Nanobody design against Devosia adenylate kinase

This site on adenylate kinase from Devosia poses a problem of mixed chemistry. Tryptophans and other nonpolar side chains lie among acidic and basic residues, on helices flanked by polar loops. A binder has to cover that surface while compensating the polar groups it takes out of water. The binder here is a 120-residue nanobody (VHH). All structures are computer models, and all effects on binding are predicted from them rather than measured.

Target sequence: MADAVRVLITGNGGSGKTWLGERLSRRLAVPLVRLDDLYWEGAYGGKERDKRVVFDEVVERATEGSWVMEGVYGWLLPAALPRASEFIFLDLPVEECLDNVRRRGNQGGGSEASFAALLAWVAEYPTRSNANSRQAHQQLWDGFEGTKYVLGNRGEIDEFAGLR

Starting nanobody: QVQLQESGGGLVQPGGSLRLSCAASGFTSDADEDSWVRQAPGEGREWVSSIISLFGLTYYADSVKGRFTIARDNVKNTLYLLMDSLKSDDTAVYYCAREDDERYITNTSWGQGTQVTVSS

Backbone model:
């Protein structure tokens, strides 16, 4: 009996979640679930979906076979964590995350005001106290009892991806 | 918008207990994050504890873990902080807050605060 592969990835915007998620999804031949795709009705910074509806959708998605799931939303991670076989926290320094976001530029279809808001939000990650914070992600990671990893820089992420 | 009002503060001796309440009026969602934040005289605000009622997710600052309990009564639309084993360092004005992120802008509604004084 083969066990399902259910990898959950969290971290700040610009920490490499999508890059790692896409790579793992291809190597493991499992679907990638991007939480941003579920939360926004279009481009980021536009219209948000109802949080309860999104939470229920993630609960349902988490029960289905194998997957890689990635997102920053600490309030959504508990919808998937009971089913996750691995939990990866991409804990890059905030300045590196900001550099990564700036280097990509505004390519997600959002307005320039939304891009500026995103940069400010990424900058706040280590100091804010809500579910989408470094502290909340660390606490969820600490409490996870399955296989887990924290990756603190791009080199570690690259090595992790290479071993898979 | 939500309006928040704290109550239950007061003067207690070290080792004592208090229960703070935060009544919310207006629209609320059990997916929103409710928090307690405190501010001691001459200091910045310090996050204390948070809850997301949808799935009972609770988390605490290290300084209060094991002594404080956050809870929410969704029927009464009231947030609580049960404080046990109080220490003089817990002396502060305690605020409740409700946060949402709308379009990457964190919107926080704050109460007016209630004073807790721990003094021998």

Numbering runs sequentially along each chain and follows no antibody scheme. At the start, the nanobody's CDR1 meets target K51, N130 and A131, and CDR2 lies against helical target residues including R52, F55, W75 and Q139. CDR3 reaches the target loop around G45 and the helix bearing W121. Every replacement is in the nanobody, and each variant is built from and compared with the current lead, initially the starting design.

1. D30->Q, in CDR1, is predicted to weaken binding. The aspartate only grazes target R52, and the glutamine variant has no reliable modelled pose. Losing a negative charge near that arginine may cost some attraction, though so marginal a contact is thin evidence. The starting design remains the current lead.

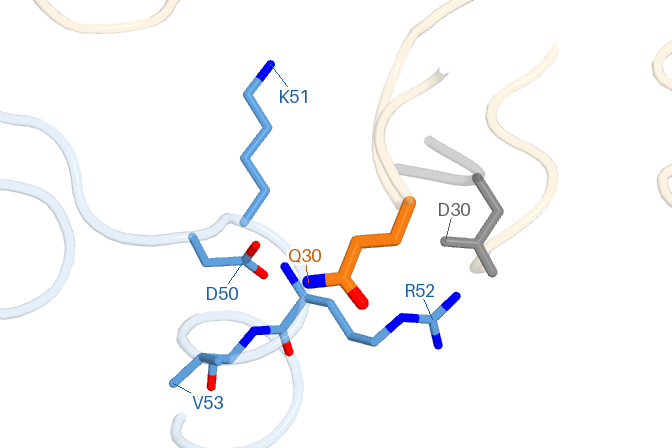
D30->Q overlaid on the earlier design's pose, with the old side chain in gray, the new one in orange and target D50, K51, R52 and V53 in blue. Throughout, dashed lines are the polar contacts of just the one model drawn; the text goes by what most predictions agree on, which may be fewer bonds.

2. The CDR3 pair E99->N + D101->K is predicted to weaken binding and is dropped. In the current lead, E99 lightly touches target N130, while D101 hydrogen-bonds to target W121 and N132 and rests against the tryptophan. The variant cannot be placed with confidence. Removing two acids and adding a long cation may suit this region poorly, but the effects of the two replacements cannot be separated.

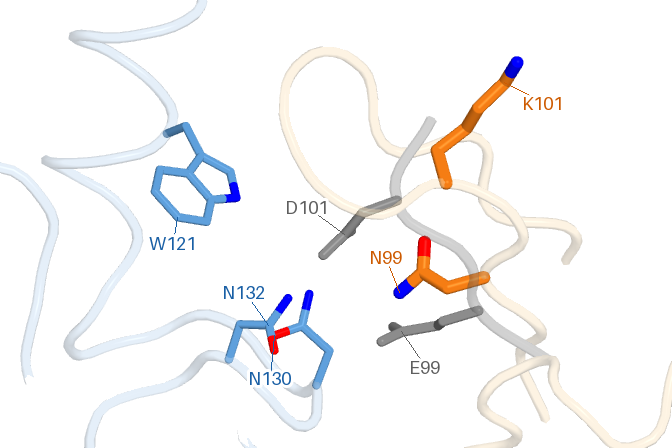
E99->N + D101->K with target W121, N130 and N132.

3. With I105->L, in CDR3, binding is predicted to weaken. The isoleucine makes only glancing contact with target A117, and no dependable pose emerges with leucine. The contacts do not explain why so conservative an exchange matters. I105 stays.

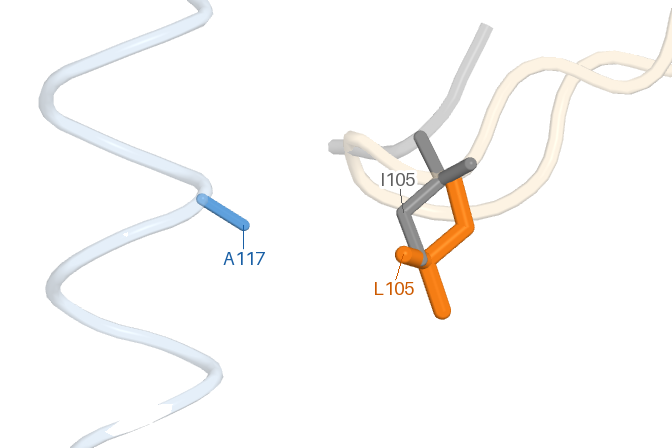
I105->L beside target A117.

4. Y104->I, in CDR3, is predicted to weaken binding greatly. The tyrosine lies against target W40, Y44 and G45 as well as the helical target residues A117, L118 and W121. The variant's pose is uncertain, but a shorter, branched side chain probably cannot span these surfaces as a flat aromatic ring does. The current lead keeps Y104.

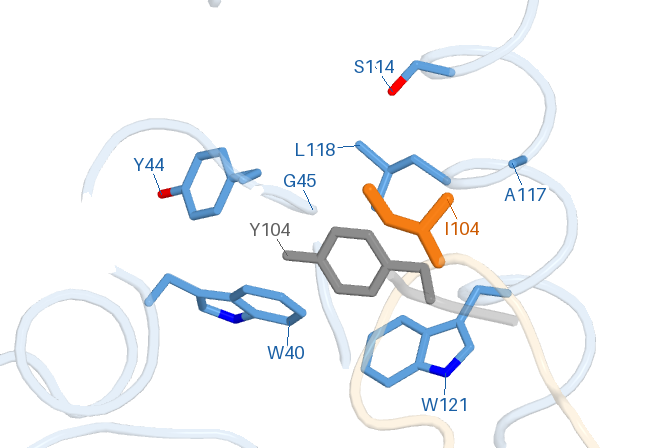
Y104->I among target W40, Y44, G45, A117, L118 and W121.

5. For R103->T, also in CDR3, the prediction is much weaker binding. The arginine rests on target G45 and hydrogen-bonds to its backbone, while the nanobody backbone at this position bonds to target E48. The threonine variant yields no trustworthy pose and is set aside. One possibility is that threonine, which branches next to the main chain, disturbs the loop shape behind these contacts.

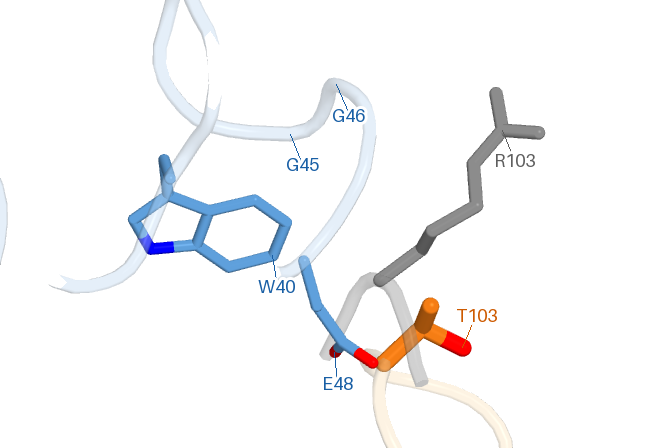
R103->T with target W40, G45, G46 and E48.

6. Y59->I + R103->I, in CDR2 and CDR3, is predicted to weaken binding, so neither is kept. Y59 lies against target A136 and Q139, and R103 engages target G45 and E48. The new contacts are unknown because the variant has no clear placement. Isoleucine shares threonine's branching and may pose the same difficulty at position 103, but losing the ring at position 59 could also contribute.

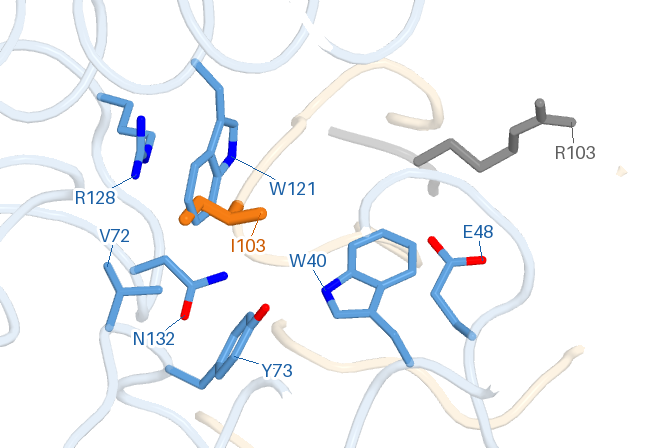
R103->I overlaid on the earlier design's pose, with target residues including W40, E48, Y73 and W121.

7. Together, E33->P + D100->E are predicted to weaken binding. E33, in CDR1, sits against target N130 and A131 and hydrogen-bonds to the latter's backbone, whereas D100, in CDR3, has no consistent target contact. Proline cannot reproduce glutamate's hydrogen bonding and restricts the main chain, making it the likelier cause. With two replacements and no reliable pose, that remains an inference. The current lead is unchanged.

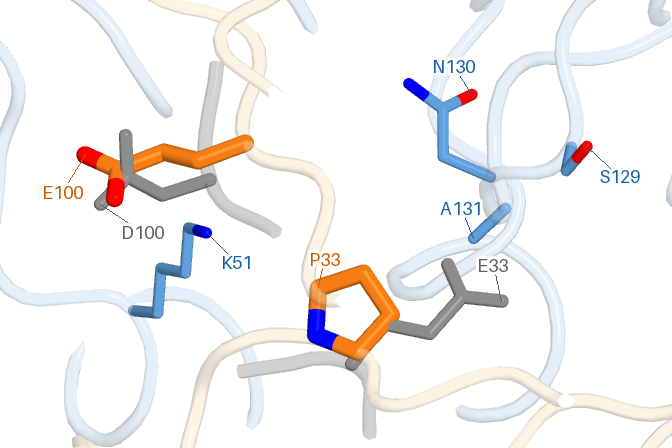
E33->P + D100->E with target K51, S129, N130 and A131.

8. D101->H leaves predicted binding about the same. The aspartate's hydrogen bonds to target W121 and N132 give way to faint histidine contacts with target Y39, E48 and K51. Nearby, nanobody R103 gains contact with target W40 but loses its packing against target G45 and its backbone bond to target E48, and nanobody Y104 parts from W40. CDR3 seems able to settle into a comparable arrangement without the aspartate. The histidine is not adopted.

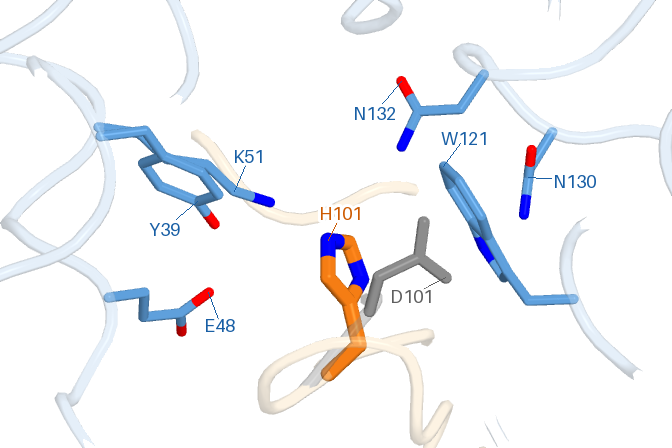
D101->H with target Y39, E48, K51, W121, N130 and N132.

9. E102->R, in CDR3, is predicted to strengthen binding. The glutamate places a negative charge close to target E48, another acid. The arginine only brushes E48 and forms no modelled salt bridge, so the gain probably comes more from relieving repulsion than from a new close pairing. This variant becomes the current lead.

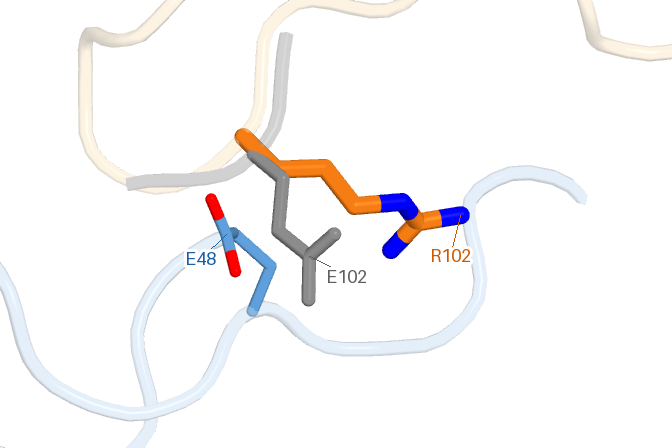
E102->R beside target E48.

10. Binding is predicted to strengthen with S29->D + R103->N. In CDR1, a serine that scarcely reaches target R52 becomes an aspartate that forms a salt bridge with it. In CDR3, the asparagine gives up the arginine's packing and hydrogen bonds at target G45 and G46, but lies against target W40 and preserves the backbone bond to target E48. The salt bridge is a plausible source of the gain, although neither replacement is tested alone. Both join R102 in the current lead.

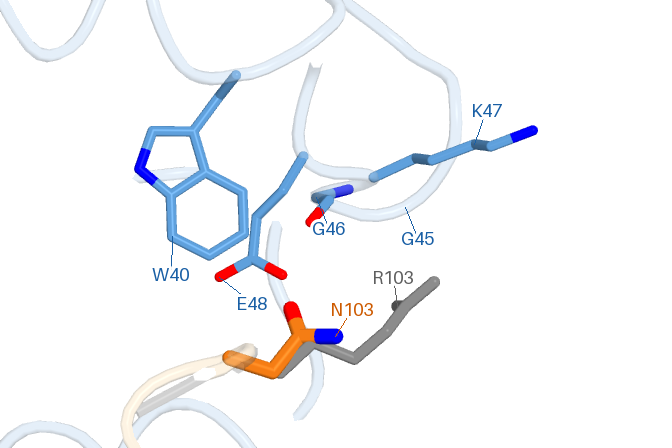
R103->N with target W40, G45, G46, K47 and E48.

11. Y104->K is predicted to weaken binding sharply and is discarded. In the current lead, the tyrosine nestles among target W40, A117, L118 and W121. The lysine variant has no convincing pose. A flexible chain with a charged tip is probably a poor substitute for a ring here, since these nonpolar neighbours offer little to replace the water around its charge.

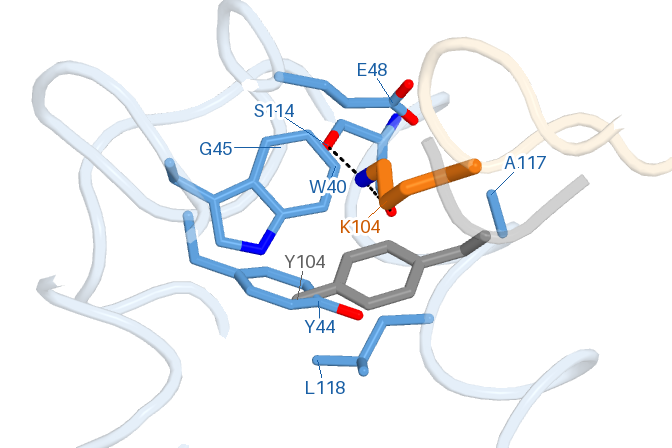
Y104->K with target W40, Y44, G45, E48, A117 and L118.

12. In CDR2, L54->R is predicted to strengthen binding. The leucine lies against target R52, and the arginine keeps that contact while adding a salt bridge to target D56. Its hydrocarbon stem appears to do the leucine's job while its charged end reaches the acid. Elsewhere, nanobody A31 and F55 gain contact with target R52 and nanobody L57 with target A131, while nanobody R102 loosens from target E48. R54 is carried into the current lead.

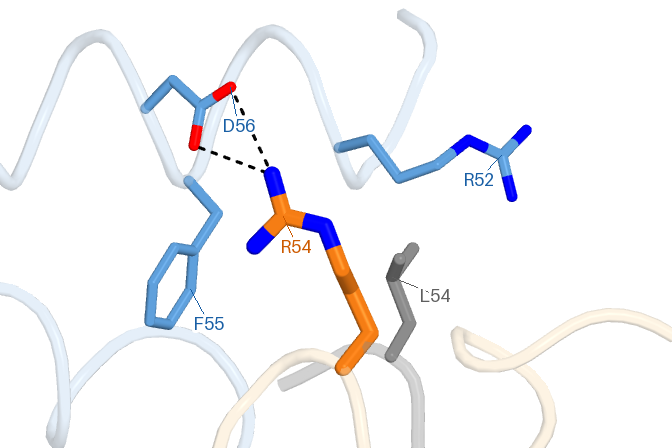
L54->R with target R52, F55 and D56.

13. Y104->W makes little difference to predicted binding. The tryptophan retains the tyrosine's contacts with target W40, A117, L118 and W121 and extends to target Y44, G45 and S114. Nanobody N103 also gains hydrogen bonds to the backbone of target G45 and G46, and nanobody R102 settles against target E48. The site appears to accommodate a larger aromatic, though the contacts do not explain why it brings no benefit. Tyrosine is retained.

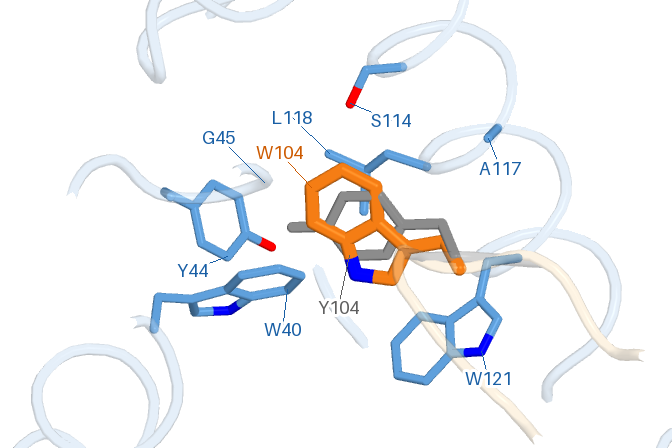
Y104->W among target W40, Y44, G45, S114, A117, L118 and W121.

14. Y104->I, now made in the current lead, is again predicted to weaken binding greatly. The isoleucine keeps contact with target A117 but loses target W40, L118 and W121, and nanobody D101 no longer hydrogen-bonds to W121. This suggests that hydrophobicity alone is insufficient and that the position needs the reach and flat face of a ring. The replacement is rejected.

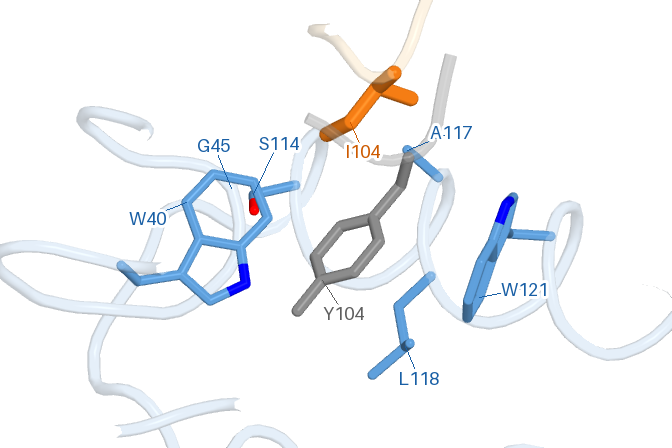
Y104->I with target W40, G45, S114, A117, L118 and W121.

15. Predicted binding is far weaker with D29->I. The replacement removes the carboxylate that pairs with target R52, and the variant cannot be positioned reliably. The lost salt bridge is a likely cause. Because earlier designs manage with serine here, a bulky nonpolar group beside the arginine may carry a further penalty. D29 stays.

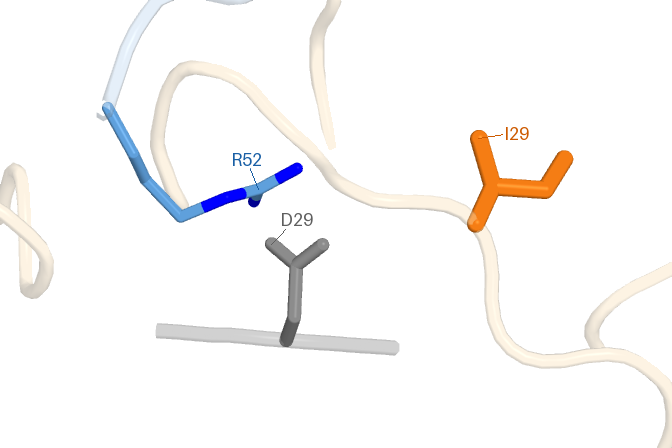
D29->I overlaid on the earlier design's pose, beside target R52.

16. R54->N + R102->Y is predicted to weaken binding severely, and both arginines are kept. R54 lies along target R52 and pairs with target D56, whereas R102 only skims target E48. A short, neutral asparagine cannot form that salt bridge, which may explain much of the loss. The variant's pose is unresolved, however, and the tyrosine may share the responsibility.

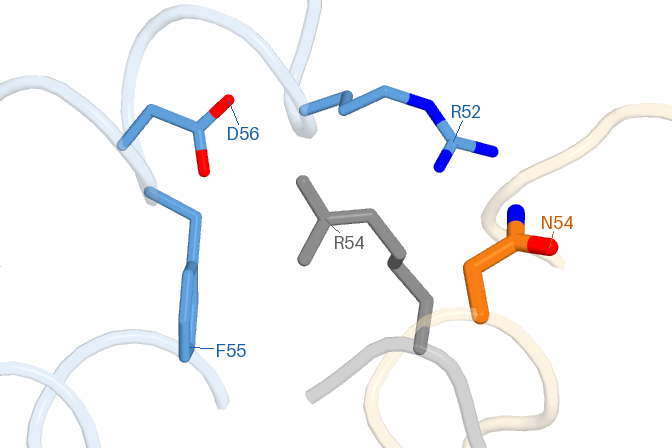
R54->N with target R52, F55 and D56.

17. With L57->Y + Y104->E, binding is predicted to weaken greatly. L57, in CDR2, rests against target A131 and L140, and Y104 against target W40, A117, L118 and W121. No credible pose is found for the variant. An acid among those nonpolar residues is probably costly, in keeping with the other non-aromatic replacements at position 104, while the effect of tyrosine at position 57 remains unknown. Neither is carried forward.

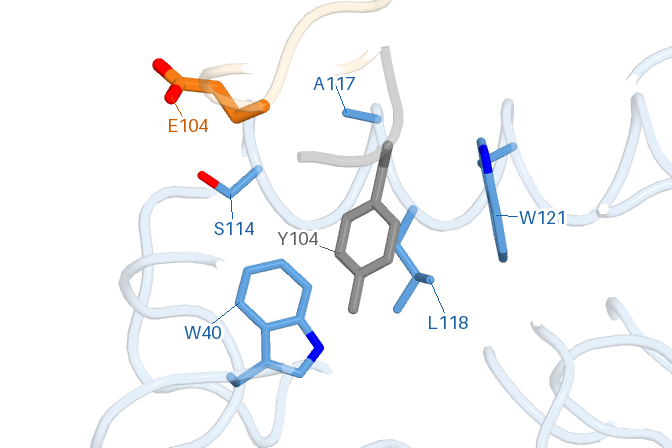
Y104->E overlaid on the earlier design's pose, with target W40, S114, A117, L118 and W121.

The best design overall is variant 12, which carries S29->D + L54->R + E102->R + R103->N. It is predicted to bind far more strongly than the starting nanobody, and its interface is modelled with confidence.

Final nanobody: QVQLQESGGGLVQPGGSLRLSCAASGFTDDADEDSWVRQAPGEGREWVSSIISRFGLTYYADSVKGRFTIARDNVKNTLYLLMDSLKSDDTAVYYCAREDDRNYITNTSWGQGTQVTVSS

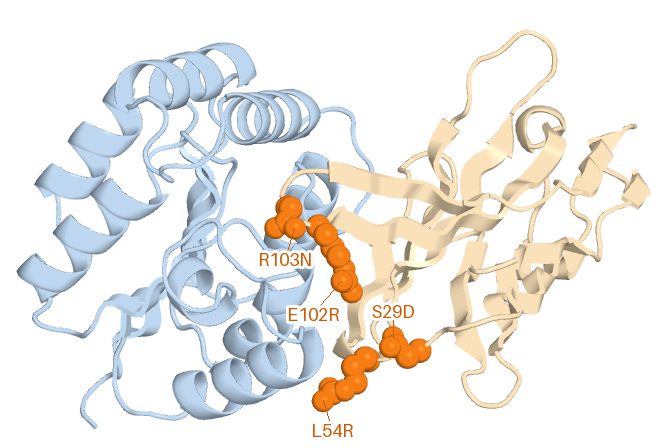
The whole final complex, with the target in pale blue, the nanobody in pale orange and the side chains that differ from the start as orange spheres.

Against this target, the predictions favor an aromatic anchor supported by well-matched charges. The anchor is nanobody position 104, among target W40, A117, L118 and W121, where tyrosine and tryptophan serve about equally. The favored charges are an aspartate at position 29 for target R52 and an arginine at position 54 for target D56, with arginine preferred to glutamate at position 102 near target E48. At position 103, both arginine and asparagine allow the backbone bond to target E48.

The rest of the modelled interface is less well tested. Nanobody E33, Y59, E99 and D101 form hydrogen bonds along the target loop from S129 to N132, although histidine is tolerated at position 101. Nanobody F55 covers target K51, R52, F55 and W75, nanobody L57 meets target A131 and L140, and framework W47 lies against target S129 and Q135.

The predictions argue most firmly against an aliphatic or charged residue at nanobody position 104, isoleucine at 29 and threonine at 103. They also disfavor replacing R54 and R102 together with neutral residues. Even D30 and I105, which hardly reach the target, fare better in the models than the one substitute tried for each.